The target is a PIN domain-containing protein from Burkholderia.

Target sequence: MKLLLDTRLLLWAAAGAAELPARAGALIEDPACTPLFSIASLWEIVITRGLDRDDFQVDPNVLRRNLLDDGYMELPITSAHALAVEQLPSIHRDPFDRLLVAQAISKGITLLTHDPAVARYPGPIRHV

Starting minibinder sequence: GPESEMDILDRLLQNPKIRARMDRLAEFEGQHAGVSADEMKRLISSNEEMSKVLIELFKLIAEQ

Predicted starting complex, target first:
């Protein structure tokens, strides 16, 4: 089963953070599951990483390499994903999350999220 | 494995249209120094111009 992680879960998983929900950790480690990350999450980190006060900055090139080495698959952004974003209901306004939802719908891939607002979208979304 | 000479992000930033959108976002970020990543996402999401810049960025990335 392919599982697209949202950016928050991706960062928690990569850091071994205690904030990673146990259900998400179990799914990521399940040999029947293949975790995925979107290049959209890497762009989110690039755009926002220099703005956190006192937070550890994540180098997205290093993160990408480490994720690939750990068996994650990379999901590129396609024109089908961009078109699908415009069809989403106006549940919230986060453009990064909306693109991840659109990618999940377009590819039939389950999106894992810890954000209850994201879980309100239609589509293959699993709230953890 | 992955692409040989440049990381994927660095390669995309060689496109001047992509770089121009990133420069606009960086300028906006500079106007809001010291906010958390979550707050920056909210600021971008609520700003019509920055939301348009992000949409164009994603479209340009998809065209590569």
């Amino acid at each position: 089963m392919k599982l697209l992680l949202d950016t928050r879960l991706l960062l928690w998983a990569a850091a071994g953070a205690a904030e990673l929900p146990a259900r998400a950790g179990a799914l990521i480690e399940d040999p029947a599951c293949t975790p995925l990350f979107s290049i959209a999450s890497l762009w989110e980190i690039v755009i926002t990483r220099g703005l956190d006060r006192d937070d550890f900055q994540v180098d997205p090139n290093v993160l990408r390499r480490n994720l690939l080495d750990d068996g994650y698959m990379e999901l590129p952004i396609t024109s089908a994903h961009a078109l699908a974003v415009e069809q989403l209901p106006s549940i919230h306004r986060d453009p990064f999350d909306r693109l991840l939802v659109a990618q999940a719908i377009s590819k039939g891939i389950t999106l894992l999220t810890h954000d209850p607002a994201v879980a309100r979208y239609p589509g293959p979304i699993r709230h953890v | 494995g992955p692409e040989s000479e440049m990381d994927i992000l660095d390669r995309l930033l060689q496109n001047p249209k992509i770089r121009a959108r990133m420069d606009r976002l960086a300028e906006f970020e500079g106007q809001h120094a010291g906010v958390s990543a979550d707050e920056m996402k909210r600021l971008i999401s609520s700003n019509e111009e920055m939301s348009k810049v992000l949409i164009e960025l994603f479209k340009l990335i998809a065209e590569q």

All structures and outcomes described here are computational predictions, and none has been tested by experiment.

## Round 1: E29F

The swap E29F, in helix 2 of the binder, gives a large predicted loss against the starting design, which serves as the first template. The original Glu29 rests against the target's Leu51. With phenylalanine there, the binder cannot be placed reliably on the target, so any new contacts are unknown. A rigid aromatic ring may fit this site poorly, and the swap is dropped.

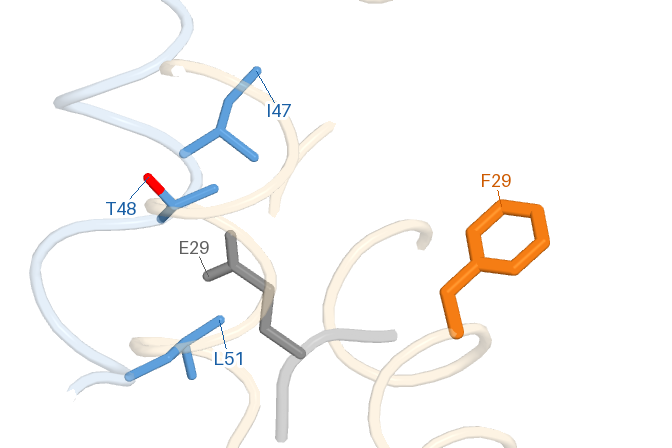
E29F overlaid on the template's pose, with the old side chain in gray, the new one in orange, and target residues Ile47, Thr48 and Leu51 in blue. Dashes in these pictures mark polar contacts in a single prediction; the discussion ignores those that don't recur across predictions.

## Round 2: L13G and I18N

Together, L13G in helix 1 and I18N in helix 2 are predicted to diminish binding sharply. The template's Leu13 and Ile18 both lie against the target's Trp43, whereas the variant has no dependable binding geometry. Glycine removes a side chain and asparagine introduces a polar one, so the pair probably strips nonpolar cover from the tryptophan. Their separate effects are unknown, and neither is kept.

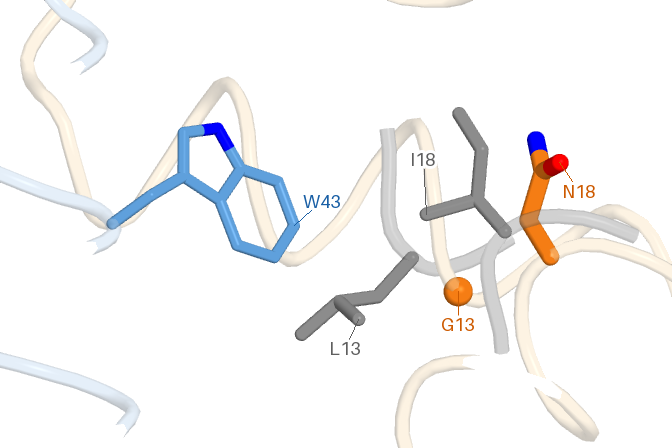
L13G and I18N overlaid on the template's pose, beside the target's Trp43.

## Round 3: I8V

I8V, in helix 1, leaves predicted binding essentially unchanged. The binder's Ile8 touches the target's Arg64, and valine does the same. The extra carbon of isoleucine therefore seems to add little here. The template keeps Ile8.

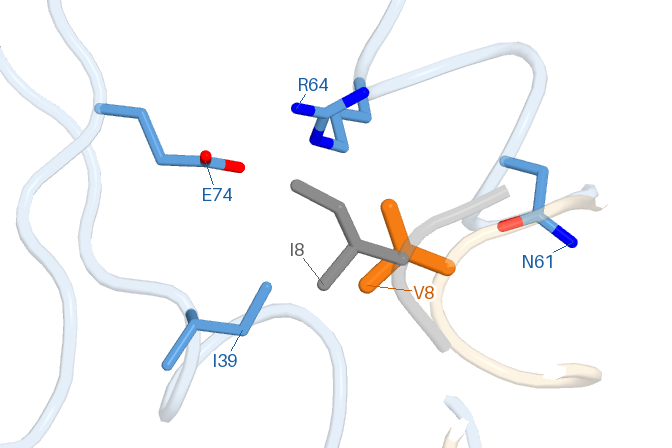
I8V with target residues Ile39, Asn61, Arg64 and Glu74.

## Round 4: L9Y

The helix 1 swap L9Y is computed to be neutral. The binder's Leu9 sits among the target's Leu42, Trp43 and Pro60. Tyrosine stays on Trp43 and Pro60, reaches Val46 and Asn61, and forms a hydrogen bond to the Leu42 backbone. Meanwhile, the binder's Ile8 loses the target's Arg64, and the binder's Leu13 loses Trp43. These changes may cancel, and Leu9 stays in the template.

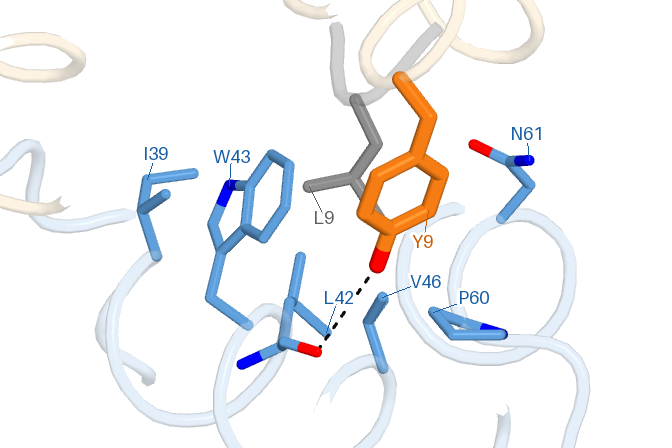
L9Y among the target's Leu42, Trp43, Val46, Pro60 and Asn61.

## Round 5: E29D

A predicted loss follows from E29D in helix 2. Aspartate keeps the negative charge of the binder's Glu29 but is one carbon shorter, and it may fall short of the target's Leu51. That remains a conjecture, since the modelled complex is too uncertain to show where aspartate sits. The swap is not carried forward.

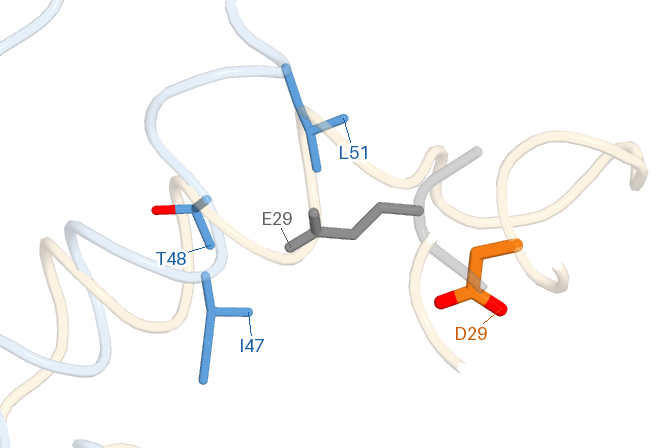
E29D overlaid on the template's pose, near target residues Ile47, Thr48 and Leu51.

## Round 6: L54M

In helix 4, L54M makes no appreciable difference to predicted binding. The binder's Leu54 leans on the target's Pro95 and Phe96. The longer, more flexible methionine preserves those contacts and extends to the target's Ile47, apparently without net benefit. The template retains leucine.

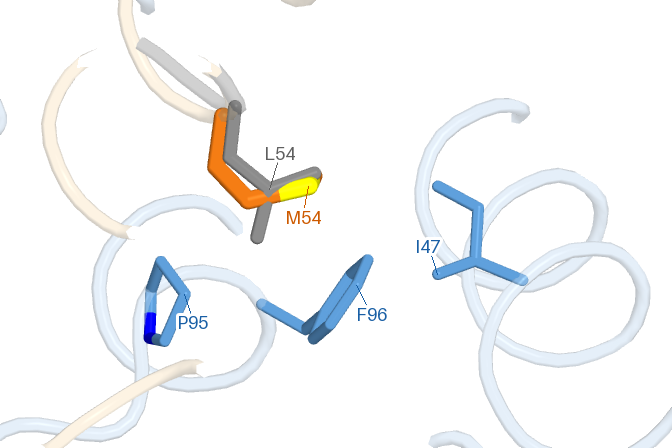
L54M with the target's Ile47, Pro95 and Phe96.

## Round 7: K41N

K41N, in helix 3, is computed to be strongly unfavorable. The binder's Lys41 forms salt bridges with the target's Glu44 and Asp94 while lying along Glu44 and Phe96. Asparagine is short and uncharged, so it probably supplies neither the charge pairing nor the nonpolar contact. No trustworthy arrangement emerges for the variant, and lysine is kept.

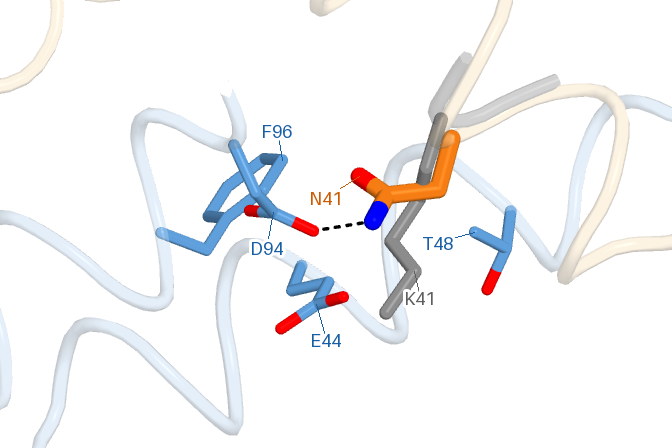
K41N with target residues Glu44, Thr48, Asp94 and Phe96.

## Round 8: A62H

Near the end of helix 4, A62H brings a large predicted loss. The methyl group of the binder's Ala62 fits against Ile77 and Thr78 in a target loop. Histidine may be too bulky or too polar for so close an approach, although the variant's placement is too doubtful to confirm a clash. Alanine remains in the template.

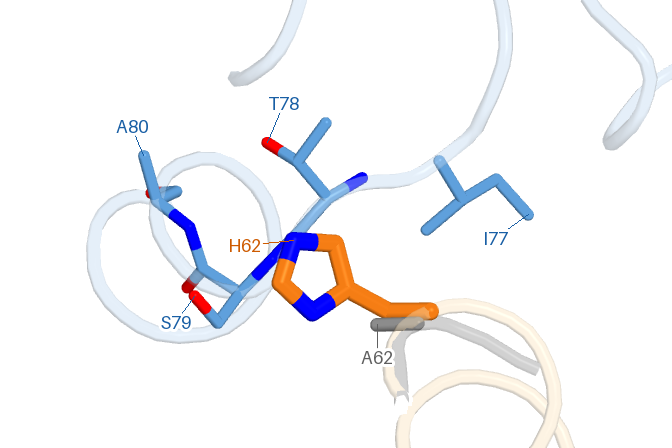
A62H overlaid on the template's pose, beside the target's Ile77, Thr78, Ser79 and Ala80.

## Round 9: E29R

E29R is predicted to boost binding substantially. Where the binder's Glu29 only rests on the target's Leu51, arginine reaches from helix 2 to form hydrogen bonds with the backbone of the target's Val46 and Ile47. Contacts also appear elsewhere: the binder's Ile8, Met22 and Ala37 now meet the target's Ile39, Val46 and Arg49, respectively.

Val46 and Ile47 lie near the end of a target helix, where backbone carbonyls often lack partners. A long, positively charged hydrogen bond donor plausibly suits them better than glutamate, aspartate or phenylalanine does. This variant becomes the template.

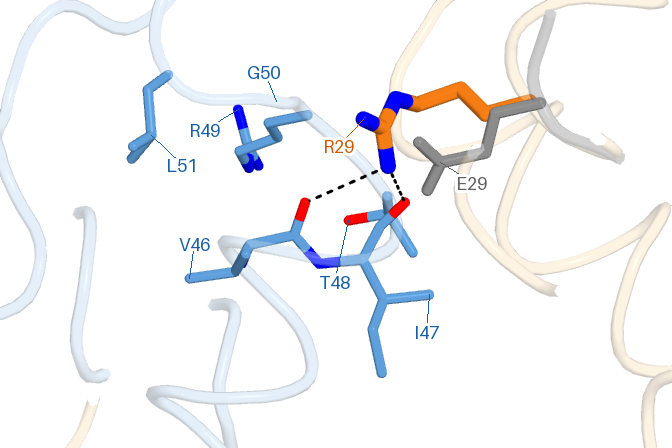
E29R with the target segment from Val46 to Leu51.

## Round 10: L25N

On the new template, the helix 2 swap L25N is computed to be highly unfavorable. The binder's Leu25 makes a hydrophobic contact with the target's Ile47. The asparagine variant yields no reliable complex, but a likely explanation is that a polar amide is a poor partner for this aliphatic side chain. Leucine is retained.

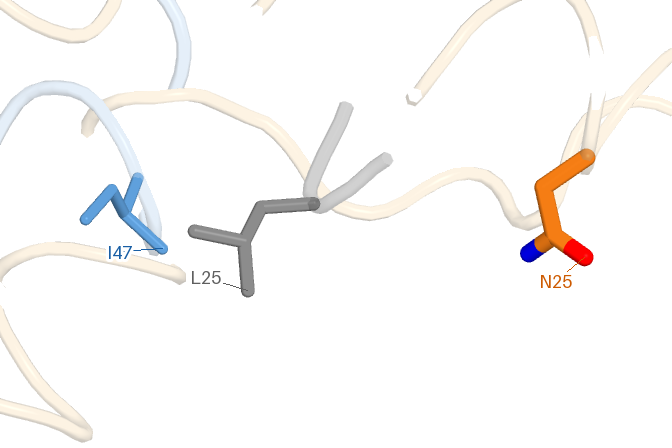
L25N overlaid on the template's pose, next to the target's Ile47.

## Round 11: D7L

Predicted binding holds level with D7L, in the loop leading into helix 1. The binder's Asp7 touches the target's Asn61, whereas leucine finds no consistent partner. The binder's Met22 also loses the target's Val46. Neither contact appears to matter much, and the template is unchanged.

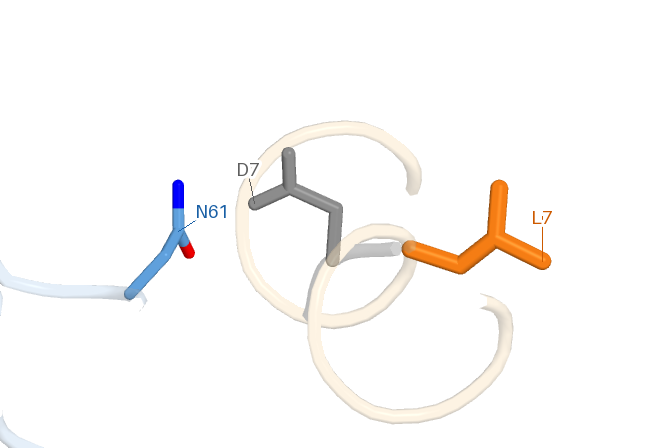
D7L beside the target's Asn61.

## Round 12: L54V

L54V, in helix 4, yields a predicted gain. Valine keeps the contacts that leucine makes with the target's Pro95 and Phe96, and the binder's neighboring Ile55 now meets Pro95 too. The binder's Arg29 gives up its hydrogen bond to the target's Val46 but holds on to the Ile47 backbone. A smaller side chain may let helix 4 settle closer than leucine or methionine allows. Val54 joins Arg29 in the template.

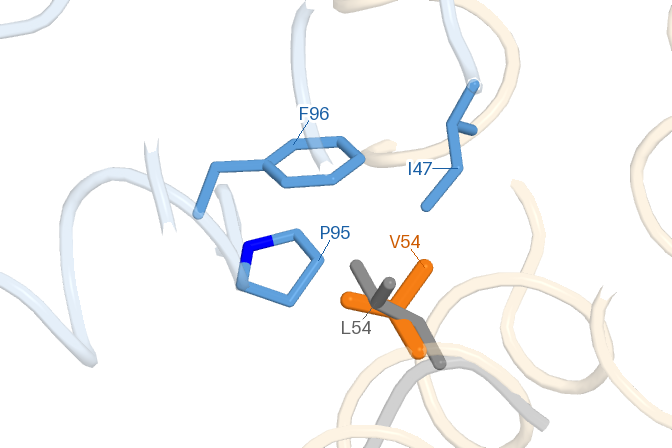
L54V with target residues Ile47, Pro95 and Phe96.

## Round 13: I8Y

The swap I8Y produces neither a predicted gain nor a loss. In helix 1 of the current template, Ile8 touches the target's Ile39 and Arg64, while tyrosine keeps only Ile39. The ring seems to be tolerated without finding anything extra to engage in this setting, so the template stays as it is.

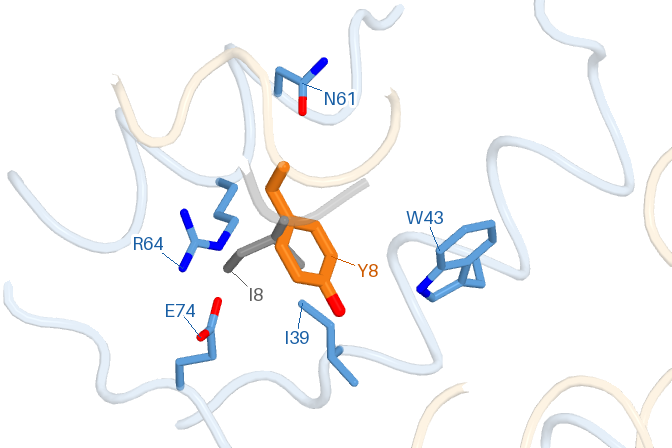
I8Y among the target's Ile39, Trp43, Asn61 and Arg64.

## Round 14: L12V

L12V, also in helix 1, has little computed effect. Like the binder's Leu12, valine lies against the target's Trp43. The binder's Asp7 gains a hydrogen bond to the target's Asn61, while the binder's Ile18 slips off Trp43, which may amount to an even trade. The swap is not adopted.

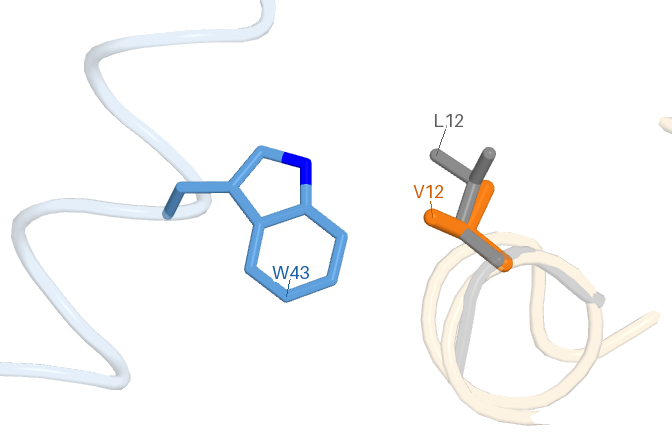
L12V next to the target's Trp43.

## Round 15: R29V

In helix 2, R29V is predicted to diminish binding severely. The template's Arg29 donates a hydrogen bond to the backbone of the target's Ile47 and rests on Gly50. Valine's short side chain cannot make that bond, and the variant has no well-defined position on the target. The result supports the inference that this site needs both reach and a donor group. Arginine stays.

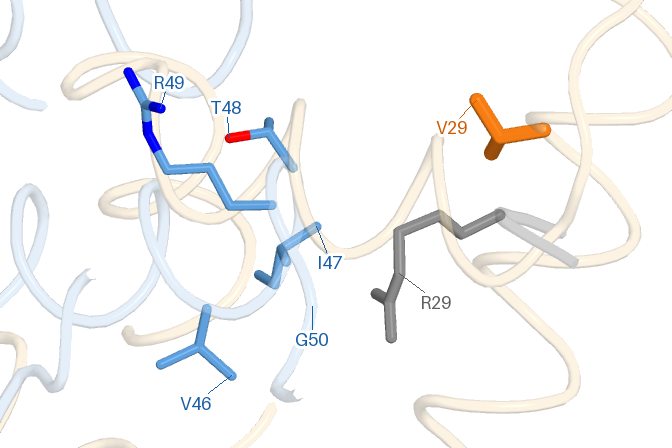
R29V overlaid on the template's pose, with the target segment from Val46 to Gly50.

## Round 16: I8Y and L9F

Combining I8Y and L9F in helix 1 is computed to be favorable. The binder's Tyr8 keeps isoleucine's contacts with the target's Ile39 and Arg64, and it adds both packing and a hydrogen bond with Trp43. The binder's Phe9 keeps leucine's contacts with the target's Trp43 and Pro60 and spreads to Ile39, Leu42 and Asn61. Both new residues also make backbone hydrogen bonds to Asn61, while the binder's Ile55 loses the target's Pro95.

I8Y alone is neutral on the same template, so the predicted gain seems to need Phe9. Because L9F is never tested alone, it is unclear whether phenylalanine is sufficient or the rings cooperate. Both swaps are kept.

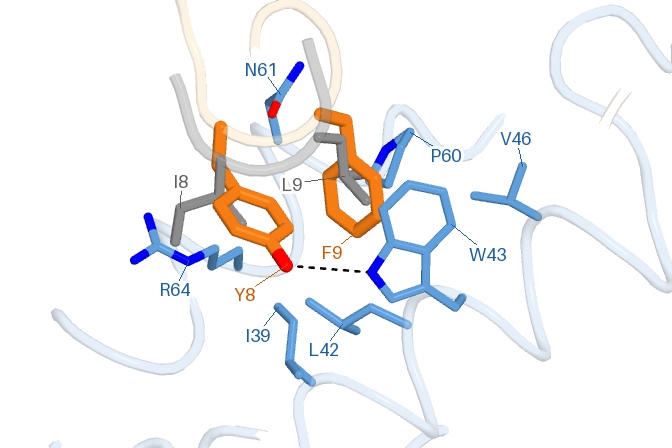
I8Y and L9F with target residues Ile39, Leu42, Trp43, Pro60, Asn61 and Arg64.

## The final design and what the predictions favor

The best design overall carries I8Y, L9F, E29R and L54V. It shows a large predicted gain over the start, and its interface is modelled with confidence.

Final sequence: GPESEMDYFDRLLQNPKIRARMDRLAEFRGQHAGVSADEMKRLISSNEEMSKVVIELFKLIAEQ

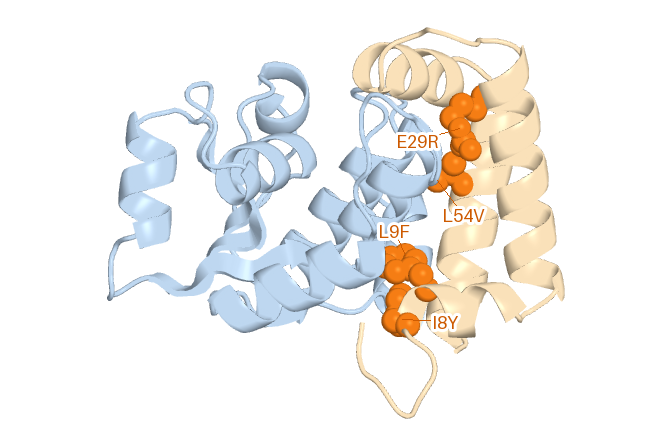
The whole final complex, with the target in pale blue, the binder in pale orange and the side chains that differ from the start as orange spheres.

The predictions favor a nonpolar cradle around the target's Trp43 and Ile47. The binder's Tyr8, Phe9, Leu12, Leu13, Ile18, Met22 and Ile61 surround the tryptophan, while Met22 and Leu25 cover the isoleucine. On helix 4, compact side chains fare best: valine at position 54 against the target's Pro95 and Phe96, and alanine at 62 against Ile77 and Thr78. The binder's Phe58 contacts the target between these sites, but it is never varied.

Long, positively charged side chains are favored as polar anchors. The binder's Arg29 engages the target backbone at Ile47, and its Lys41 pairs with the target's Glu44, Asp94 and Asp97. Binder positions 7, 8 and 12 are more forgiving of the single swaps tried.

The predictions argue against acidic or hydrophobic residues at binder position 29, a short polar residue such as asparagine at 25 or 41, a bulky one such as histidine at 62, and removing the hydrophobic side chains at 13 and 18 together.